# Redesigning a nanobody against a DUF4258 domain-containing protein

Target, a DUF4258 domain-containing protein from Schaalia cardiffensis: MPRIKRISYHGRRRAAERQISEQELLEVLNDYSLSRPAANGDRMLFEGHVHADGSRVCVVVSWPPDETDSVVVVTCWRK

Starting nanobody, numbered sequentially along the chain: QVQLQESGGGLVQPGGSLRLSCAASGTIISLHALGWYRQAPGKERELVASILRSGWTPYAESVEGRFTISRDNVKNTLYLQMNSLKPEDTAMYYCRDYRTNSWGQGTQVTVSS

Predicted structure:
Amino acid sequence: MPRIKRISYHGRRRAAERQISEQELLEVLNDYSLSRPAANGDRMLFEGHVHADGSRVCVVVSWPPDETDSVVVVTCWRK
Amino acid sequence: QVQLQESGGGLVQPGGSLRLSCAASGTIISLHALGWYRQAPGKERELVASILRSGWTPYAESVEGRFTISRDNVKNTLYLQMNSLKPEDTAMYYCRDYRTNSWGQGTQVTVSS
């Protein structure tokens, strides 16, 4: 599983606006139901259900990971 | 100098299988995250599969369940096993070492009846 290196400034704003916790971001990255490359090939989208209410959360991360298997969370939203 | 050389491409019928190889020299691939990409004529190069240092292997949705990325650390070689091939899989396939941002020269896969 990739590690979160950090959450970008934009990602933090989106997480706060949409009430998505860092724990929910990790839940999606650890147990996603869907992954696909995002536009430009420099991102990956992961989609999964979070434990708290079963809602679907999407997380976009930087790609490829760095030398520690770490990615940056770029944005997120709740479906 | 890091060098990556793909092989194993060819012409195959729909439903067929191929195994691509990416032989590495000048580096130890067990220490790096790696990936396979493909580019069809007139399209942008797209990510197919990755293998992280931890061994985690995310795939593009279009190939999930049909393709398997793996590596052999003794042979210093990355593989892509491609099963249930479709005409849409026709492309030049490239391996990439993420740490060094090195690319191979590519191997052609053509799926046609």
């Amino acid at each position: 599983m990739p590690r979160i290196k950090r959450i970008s400034y934009h990602g933090r704003r989106r997480a706060a606006e949409r009430q998505i916790s860092e724990q929910e971001l990790l839940e999606v990255l650890n147990d996603y139901s869907l992954s696909r490359p995002a536009a430009n090939g420099d991102r990956m989208l992961f989609e999964g259900h979070v434990h708290a209410d079963g809602s679907r959360v999407c997380v976009v991360v930087s790609w490829p990971p760095d030398e520690t298997d770490s990615v940056v969370v770029v944005t997120c939203w709740r479906k | 100098q890091v060098q990556l050389q793909e092989s194993g491409g060819g012409l195959v019928q729909p439903g067929g299988s191929l195994r691509l190889s990416c032989a590495a020299s000048g580096t130890i691939i067990s220490l790096h995250a790696l990936g396979w990409y493909r580019q069809a004529p007139g399209k942008e190069r797209e990510l197919v599969a990755s293998i992280l240092r931890s061994g985690w292997t995310p795939y593009a949705e279009s190939v999930e369940g049909r393709f398997t990325i793996s590596r052999d650390n003794v042979k210093n070689t990355l593989y892509l096993q491609m099963n249930s091939l479709k005409p849409e899989d026709t492309a030049m396939y490239y391996c990439r070492d993420y740490r060094t941002n090195s690319w191979g020269q590519g191997t052609q896969v053509t799926v046609s009846s």

All structures and binding effects here are computational predictions, not experimental measurements.

## L52R

With L52R, the binder likely ranks below its parent, the best design so far. Leu52, in the binder's CDR2 loop, packs against target Pro2, Trp63, Pro65 and Asp69. Arginine yields no reliable bound structure, suggesting that a long, charged side chain suits this largely nonpolar spot poorly, despite the nearby aspartate.

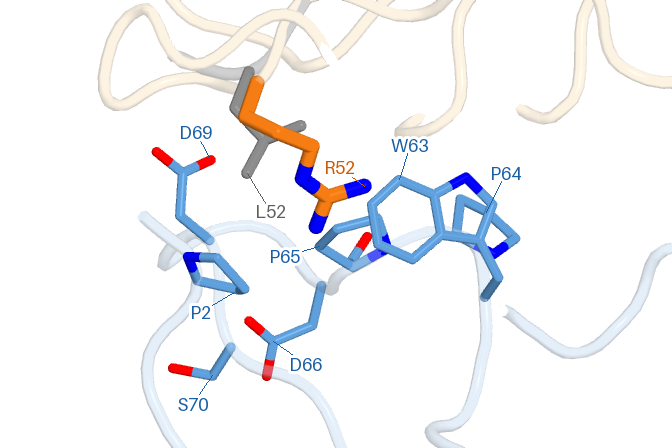
L52R overlaid on the parent's pose near target Pro2, Trp63 and Pro65, with the old side chain gray, the new one orange and target residues blue. In every panel, a dashed line is a polar contact in that particular model; the text follows the consensus of the predictions, so the two can differ.

## W56M

The predicted effect of W56M on binding is an improvement. In CDR2, Trp56 touches target Met1, Pro2, Tyr32, Phe46 and Trp63, while methionine keeps only Pro2, Tyr32 and Phe46. Binder Pro58 gains target Met44, but binder Leu47 loses target Trp63, and binder Ser54 loses its hydrogen bonds to target Asp69. These contacts do not readily explain the gain, though a slimmer side chain may settle more easily. This candidate becomes the parent.

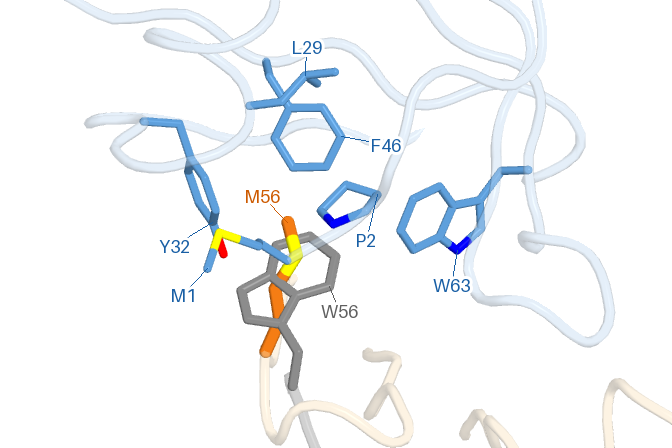
W56M among target Met1, Pro2, Tyr32, Phe46 and Trp63.

## L52H

Built from the new parent, the L52H candidate is expected to be a much weaker binder. Leucine's packing against target Pro2, Trp63 and Pro65 gives way to an uncertain pose. Histidine's rigid, polar ring may be hard to accommodate there.

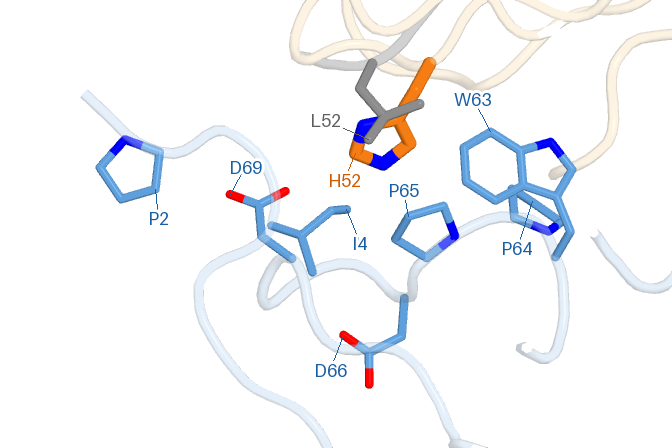
L52H beside target Pro2, Trp63 and Pro65.

## L52Q

The L52Q change is predicted to hurt binding badly, and the binder cannot be placed with confidence. Glutamine is flexible and uncharged, but its amide needs hydrogen-bond partners that the rings of target Pro2, Trp63 and Pro65 scarcely offer. Its length could also be a problem.

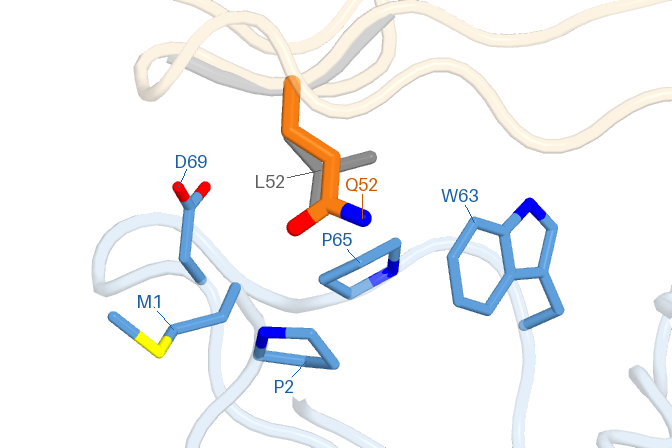
L52Q overlaid on the parent's pose near target Pro2, Trp63 and Pro65.

## Y98R

For Y98R, the computed verdict is strongly destabilizing for binding. Tyr98, in the binder's CDR3, rests against target Pro64, and arginine leaves no dependable pose. Aromatic rings stack well on proline, a fit that a flexible, charged chain probably cannot reproduce.

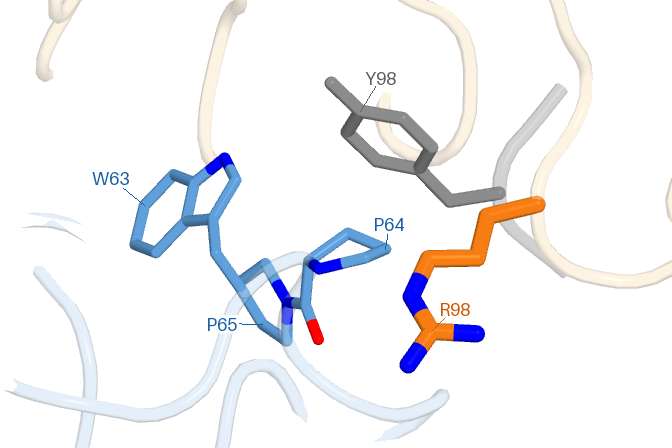
Y98R overlaid on the parent's pose near target Trp63, Pro64 and Pro65.

## R99G

With R99G, the binder likely ranks alongside the parent. Arg99 in CDR3 only grazes target Glu67, and glycine makes no lasting contact. Binder Arg96 also loses its packing on target Pro64. Neither contact appears to matter much, and the parent is retained.

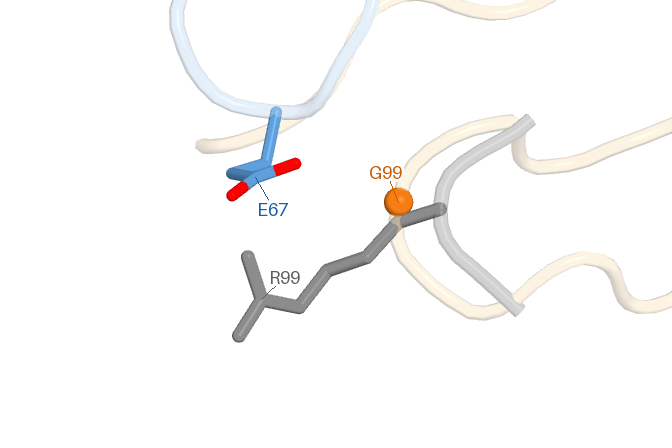
R99G near target Glu67.

## R96W

The modelled effect of R96W is a large reduction in binding. Arg96 in CDR3 lies against target Pro64, and tryptophan gives no trustworthy complex. Since that contact just proved dispensable, the added bulk or missing charge is a likelier cause.

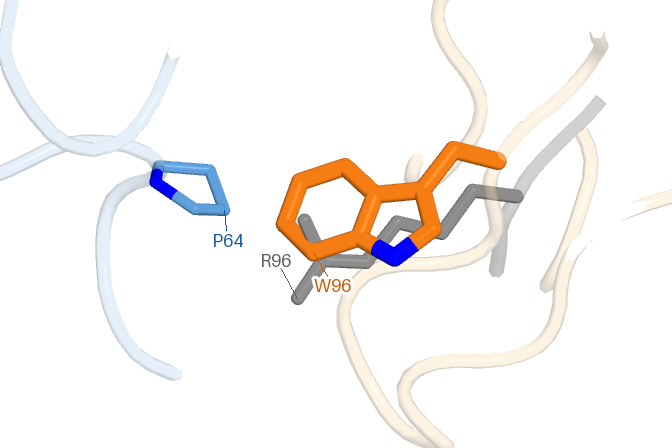
R96W beside target Pro64.

## S54K + R96I + R99K

The S54K + R96I + R99K candidate is predicted to bind far more weakly than the parent. Before the replacements, binder Ser54 hydrogen-bonds to the backbone of target Met1, binder Arg96 meets target Pro64, and binder Arg99 brushes target Glu67. Afterward the pose is unresolved, and the blame cannot be assigned to any one replacement.

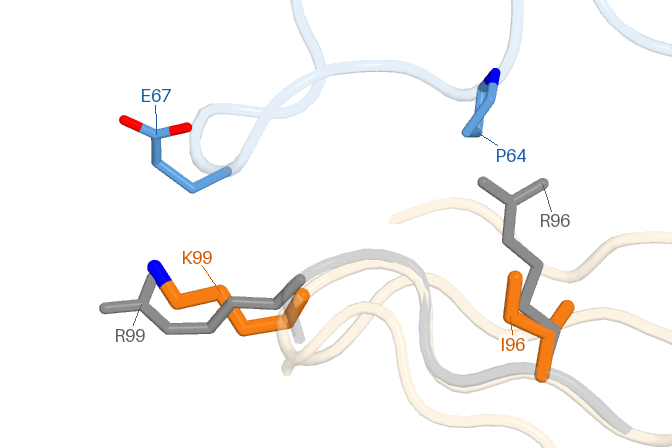
R96I and R99K overlaid on the parent's pose near target Pro64 and Glu67.

## Y98M

The Y98M change is expected to hurt binding. Methionine still packs on target Pro64, although binder Arg96 no longer does. A nonpolar chain thus preserves the contact, but seemingly makes a poorer partner for proline than tyrosine's flat ring.

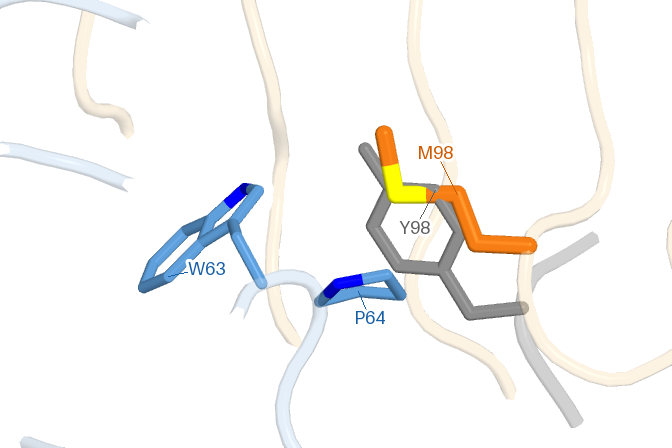
Y98M beside target Trp63 and Pro64.

## L52A

For L52A, the computed verdict is strongly stabilizing for binding. Alanine keeps target Trp63 and Pro65 while giving up Pro2. Elsewhere, binder Ala33 gains target Pro64, and binder Tyr37 packs against target Asn40 and hydrogen-bonds to its backbone. Binder Glu44, Ser54 and Arg96 lose their respective contacts with target Asn40, Met1 and Pro64.

A small side chain probably lets the binder seat itself better, which would also fit the losses with arginine, histidine and glutamine. This candidate becomes the parent.

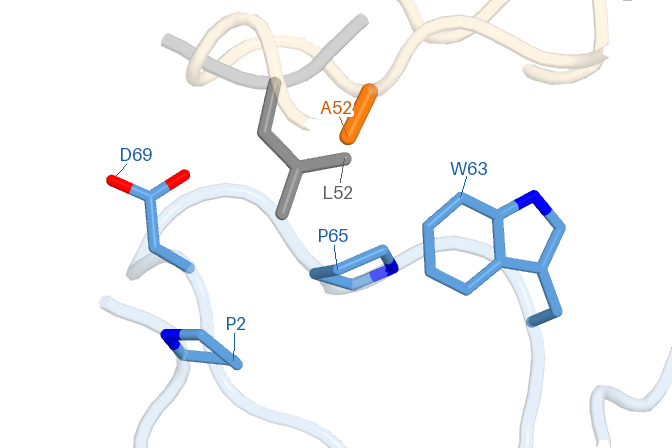
L52A among target Pro2, Trp63 and Pro65.

## I28D + S54N + M56F

With I28D + S54N + M56F, the binder likely ranks above the parent. Position 28 in CDR1 has no stable target contact before or after. Ser54 only skims target Met1 and Asp69, whereas asparagine packs on Asp69 and hydrogen-bonds to the backbone of target Arg3. Phe56 keeps methionine's contacts with target Tyr32, Phe46 and Trp63, and trades Pro2 for Arg3 and Ile4.

A nonpolar ring plausibly suits this aromatic patch, and an amide suits exposed backbone, but their contributions are not separated. All three replacements are carried forward.

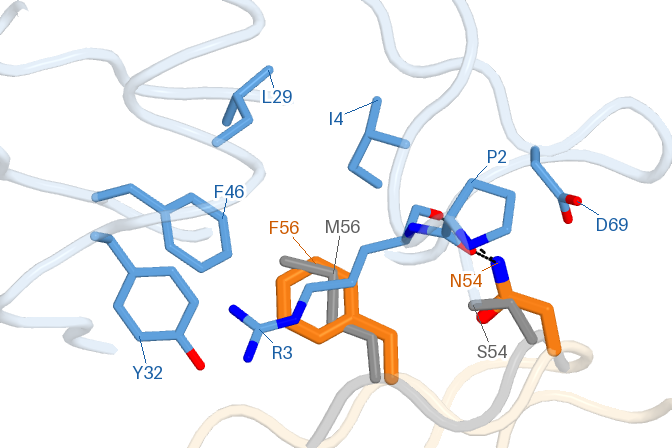
S54N and M56F near target Arg3, Ile4, Tyr32, Phe46 and Asp69.

## R96N

The predicted effect of R96N is a steep reduction in binding. In the current parent, binder Arg96 forms a salt bridge with target Asp42. Asparagine is shorter and neutral, so it cannot supply that pairing, which may be why no convincing pose emerges.

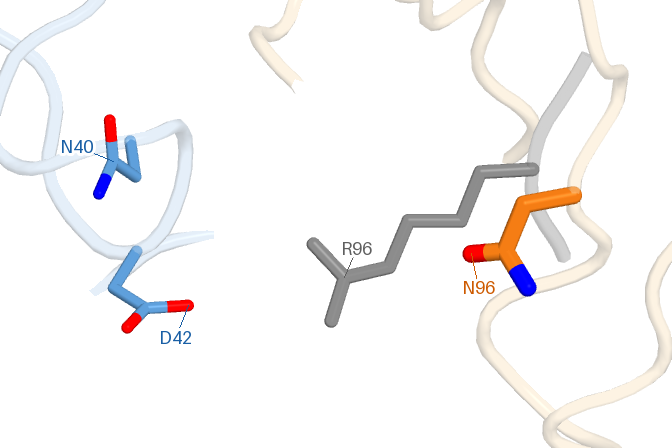
R96N near target Asn40 and Asp42.

## S50G + N54D + Y98S

The S50G + N54D + Y98S candidate is modelled as a far weaker binder, with no reliable placement. In the parent, Ser50 in CDR2 packs against and hydrogen-bonds to target Trp63. Binder Tyr98 hydrogen-bonds to the backbone of target Gly41 and packs on Gly41, Trp63 and Pro64. Shrinking both removes contact surface, while aspartate in place of binder Asn54 may repel target Asp69. Any of these could contribute.

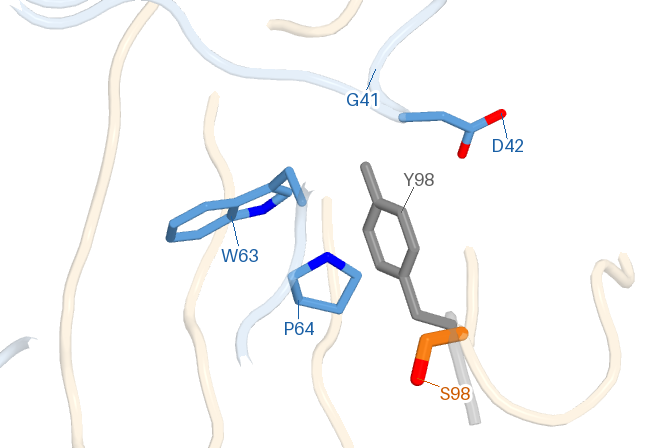
Y98S overlaid on the parent's pose near target Gly41, Trp63 and Pro64.

## R96V

The R96V change is predicted to hurt binding severely and leaves the pose uncertain. Short, nonpolar valine cannot form the salt bridge to target Asp42. Since large, polar and small substitutes all fare poorly, arginine's combination of reach and charge seems important.

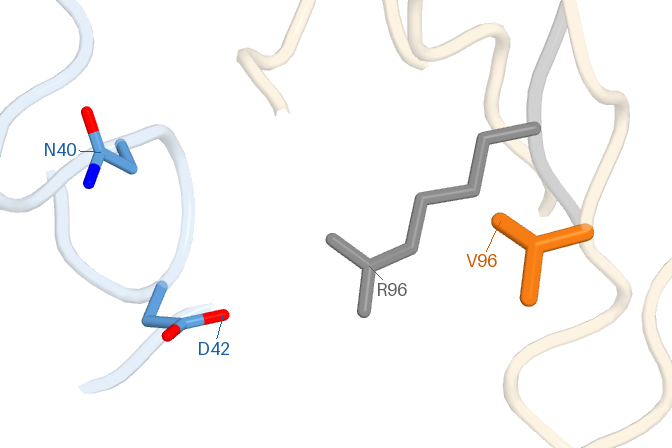
R96V near target Asn40 and Asp42.

## N54L + F56Y + Y98F

For N54L + F56Y + Y98F, the computed verdict is strongly destabilizing for binding. Binder Leu54 still touches target Asp69 but lacks the hydrogen bond to Arg3. Binder Tyr56 retains the aromatic patch, exchanges target Arg3 and Ile4 for Met1 and Pro2, and hydrogen-bonds to the backbone of target Leu29. Binder Phe98 keeps only target Pro64, losing Trp63 and the Gly41 contacts, hydrogen bond included. Binder Arg53 also stops packing on target Glu67.

The lost backbone bonds may outweigh the new one, though no replacement is isolated.

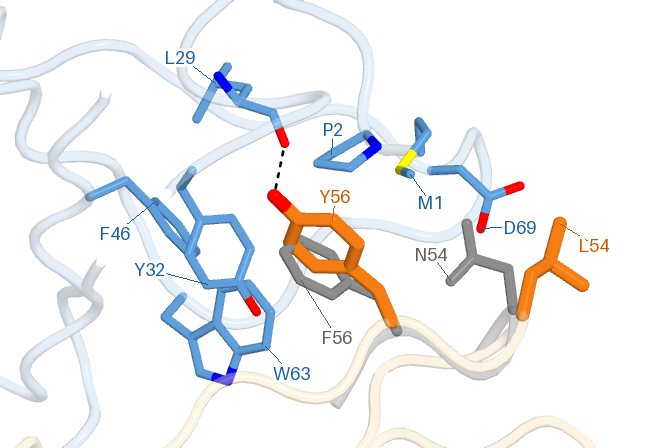
N54L and F56Y near target Leu29, Tyr32, Phe46, Trp63 and Asp69.

## A52L

With A52L, the binder likely ranks far below the parent. Leucine adds target Pro2 to Trp63 and Pro65, and the pose shifts. Binder Glu44 and Leu47 gain hydrogen bonds to target Asn40, and binder Arg96 returns to target Pro64. Meanwhile, binder Ala33 leaves Pro64, and binder Tyr37 and Arg53 lose their hydrogen bonds to the backbone of target Asn40 and Glu67, respectively. The reversal supports the idea that bulk here pushes the binder into a poorer position.

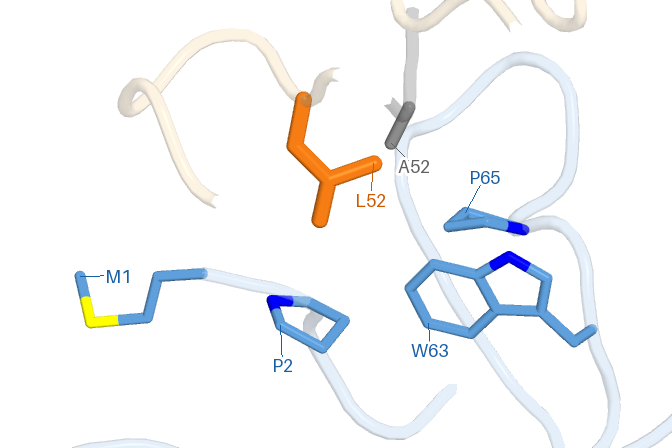
A52L among target Pro2, Trp63 and Pro65.

## S50M + N54H + F56Y

The expected effect of S50M + N54H + F56Y is a large reduction in binding, with no credible pose. Methionine at binder position 50 cannot repeat serine's hydrogen bond to target Trp63 and may crowd it. Histidine may miss asparagine's bond to target Arg3, and tyrosine brings a hydroxyl into the aromatic patch. Their separate effects remain unknown.

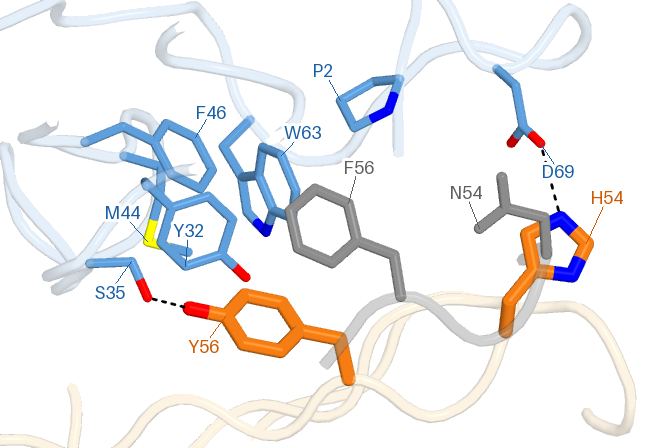
N54H and F56Y near target Tyr32, Phe46, Trp63 and Asp69.

## The final design and what the target favors

The best design carries I28D + L52A + S54N + W56F. It is predicted to bind far better than the start, with a confidently modelled interface.

Final sequence: QVQLQESGGGLVQPGGSLRLSCAASGTDISLHALGWYRQAPGKERELVASIARNGFTPYAESVEGRFTISRDNVKNTLYLQMNSLKPEDTAMYYCRDYRTNSWGQGTQVTVSS

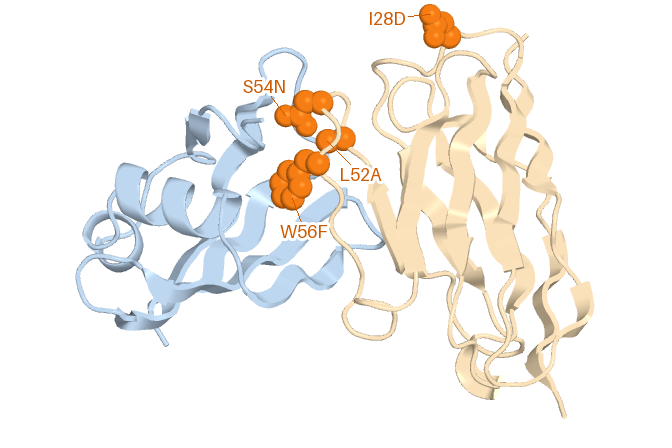
The final complex, with the target pale blue, the binder pale orange and side chains that differ from the start as orange spheres.

The predictions favor a close fit around target Trp63, Pro64 and Pro65. The clearest preference is for alanine at binder position 52, with Ser50 nearby hydrogen-bonding to Trp63. At binder position 56, they favor a nonpolar side chain smaller than tryptophan against target Tyr32 and Phe46. Phenylalanine serves there, with Asn54 reaching the target backbone, though both were assessed only in combination.

In CDR3, the predictions favor Arg96 opposite target Asp42, and Tyr98 with its ring on target Pro64 and a hydrogen bond to target Gly41. Binder Tyr37, Leu47, Arg53 and Pro58 through Glu61 complete much of the interface but were never varied, while Arg99 appears dispensable. The changes to avoid are larger side chains at binder position 52 and the loss of either Arg96 or Tyr98.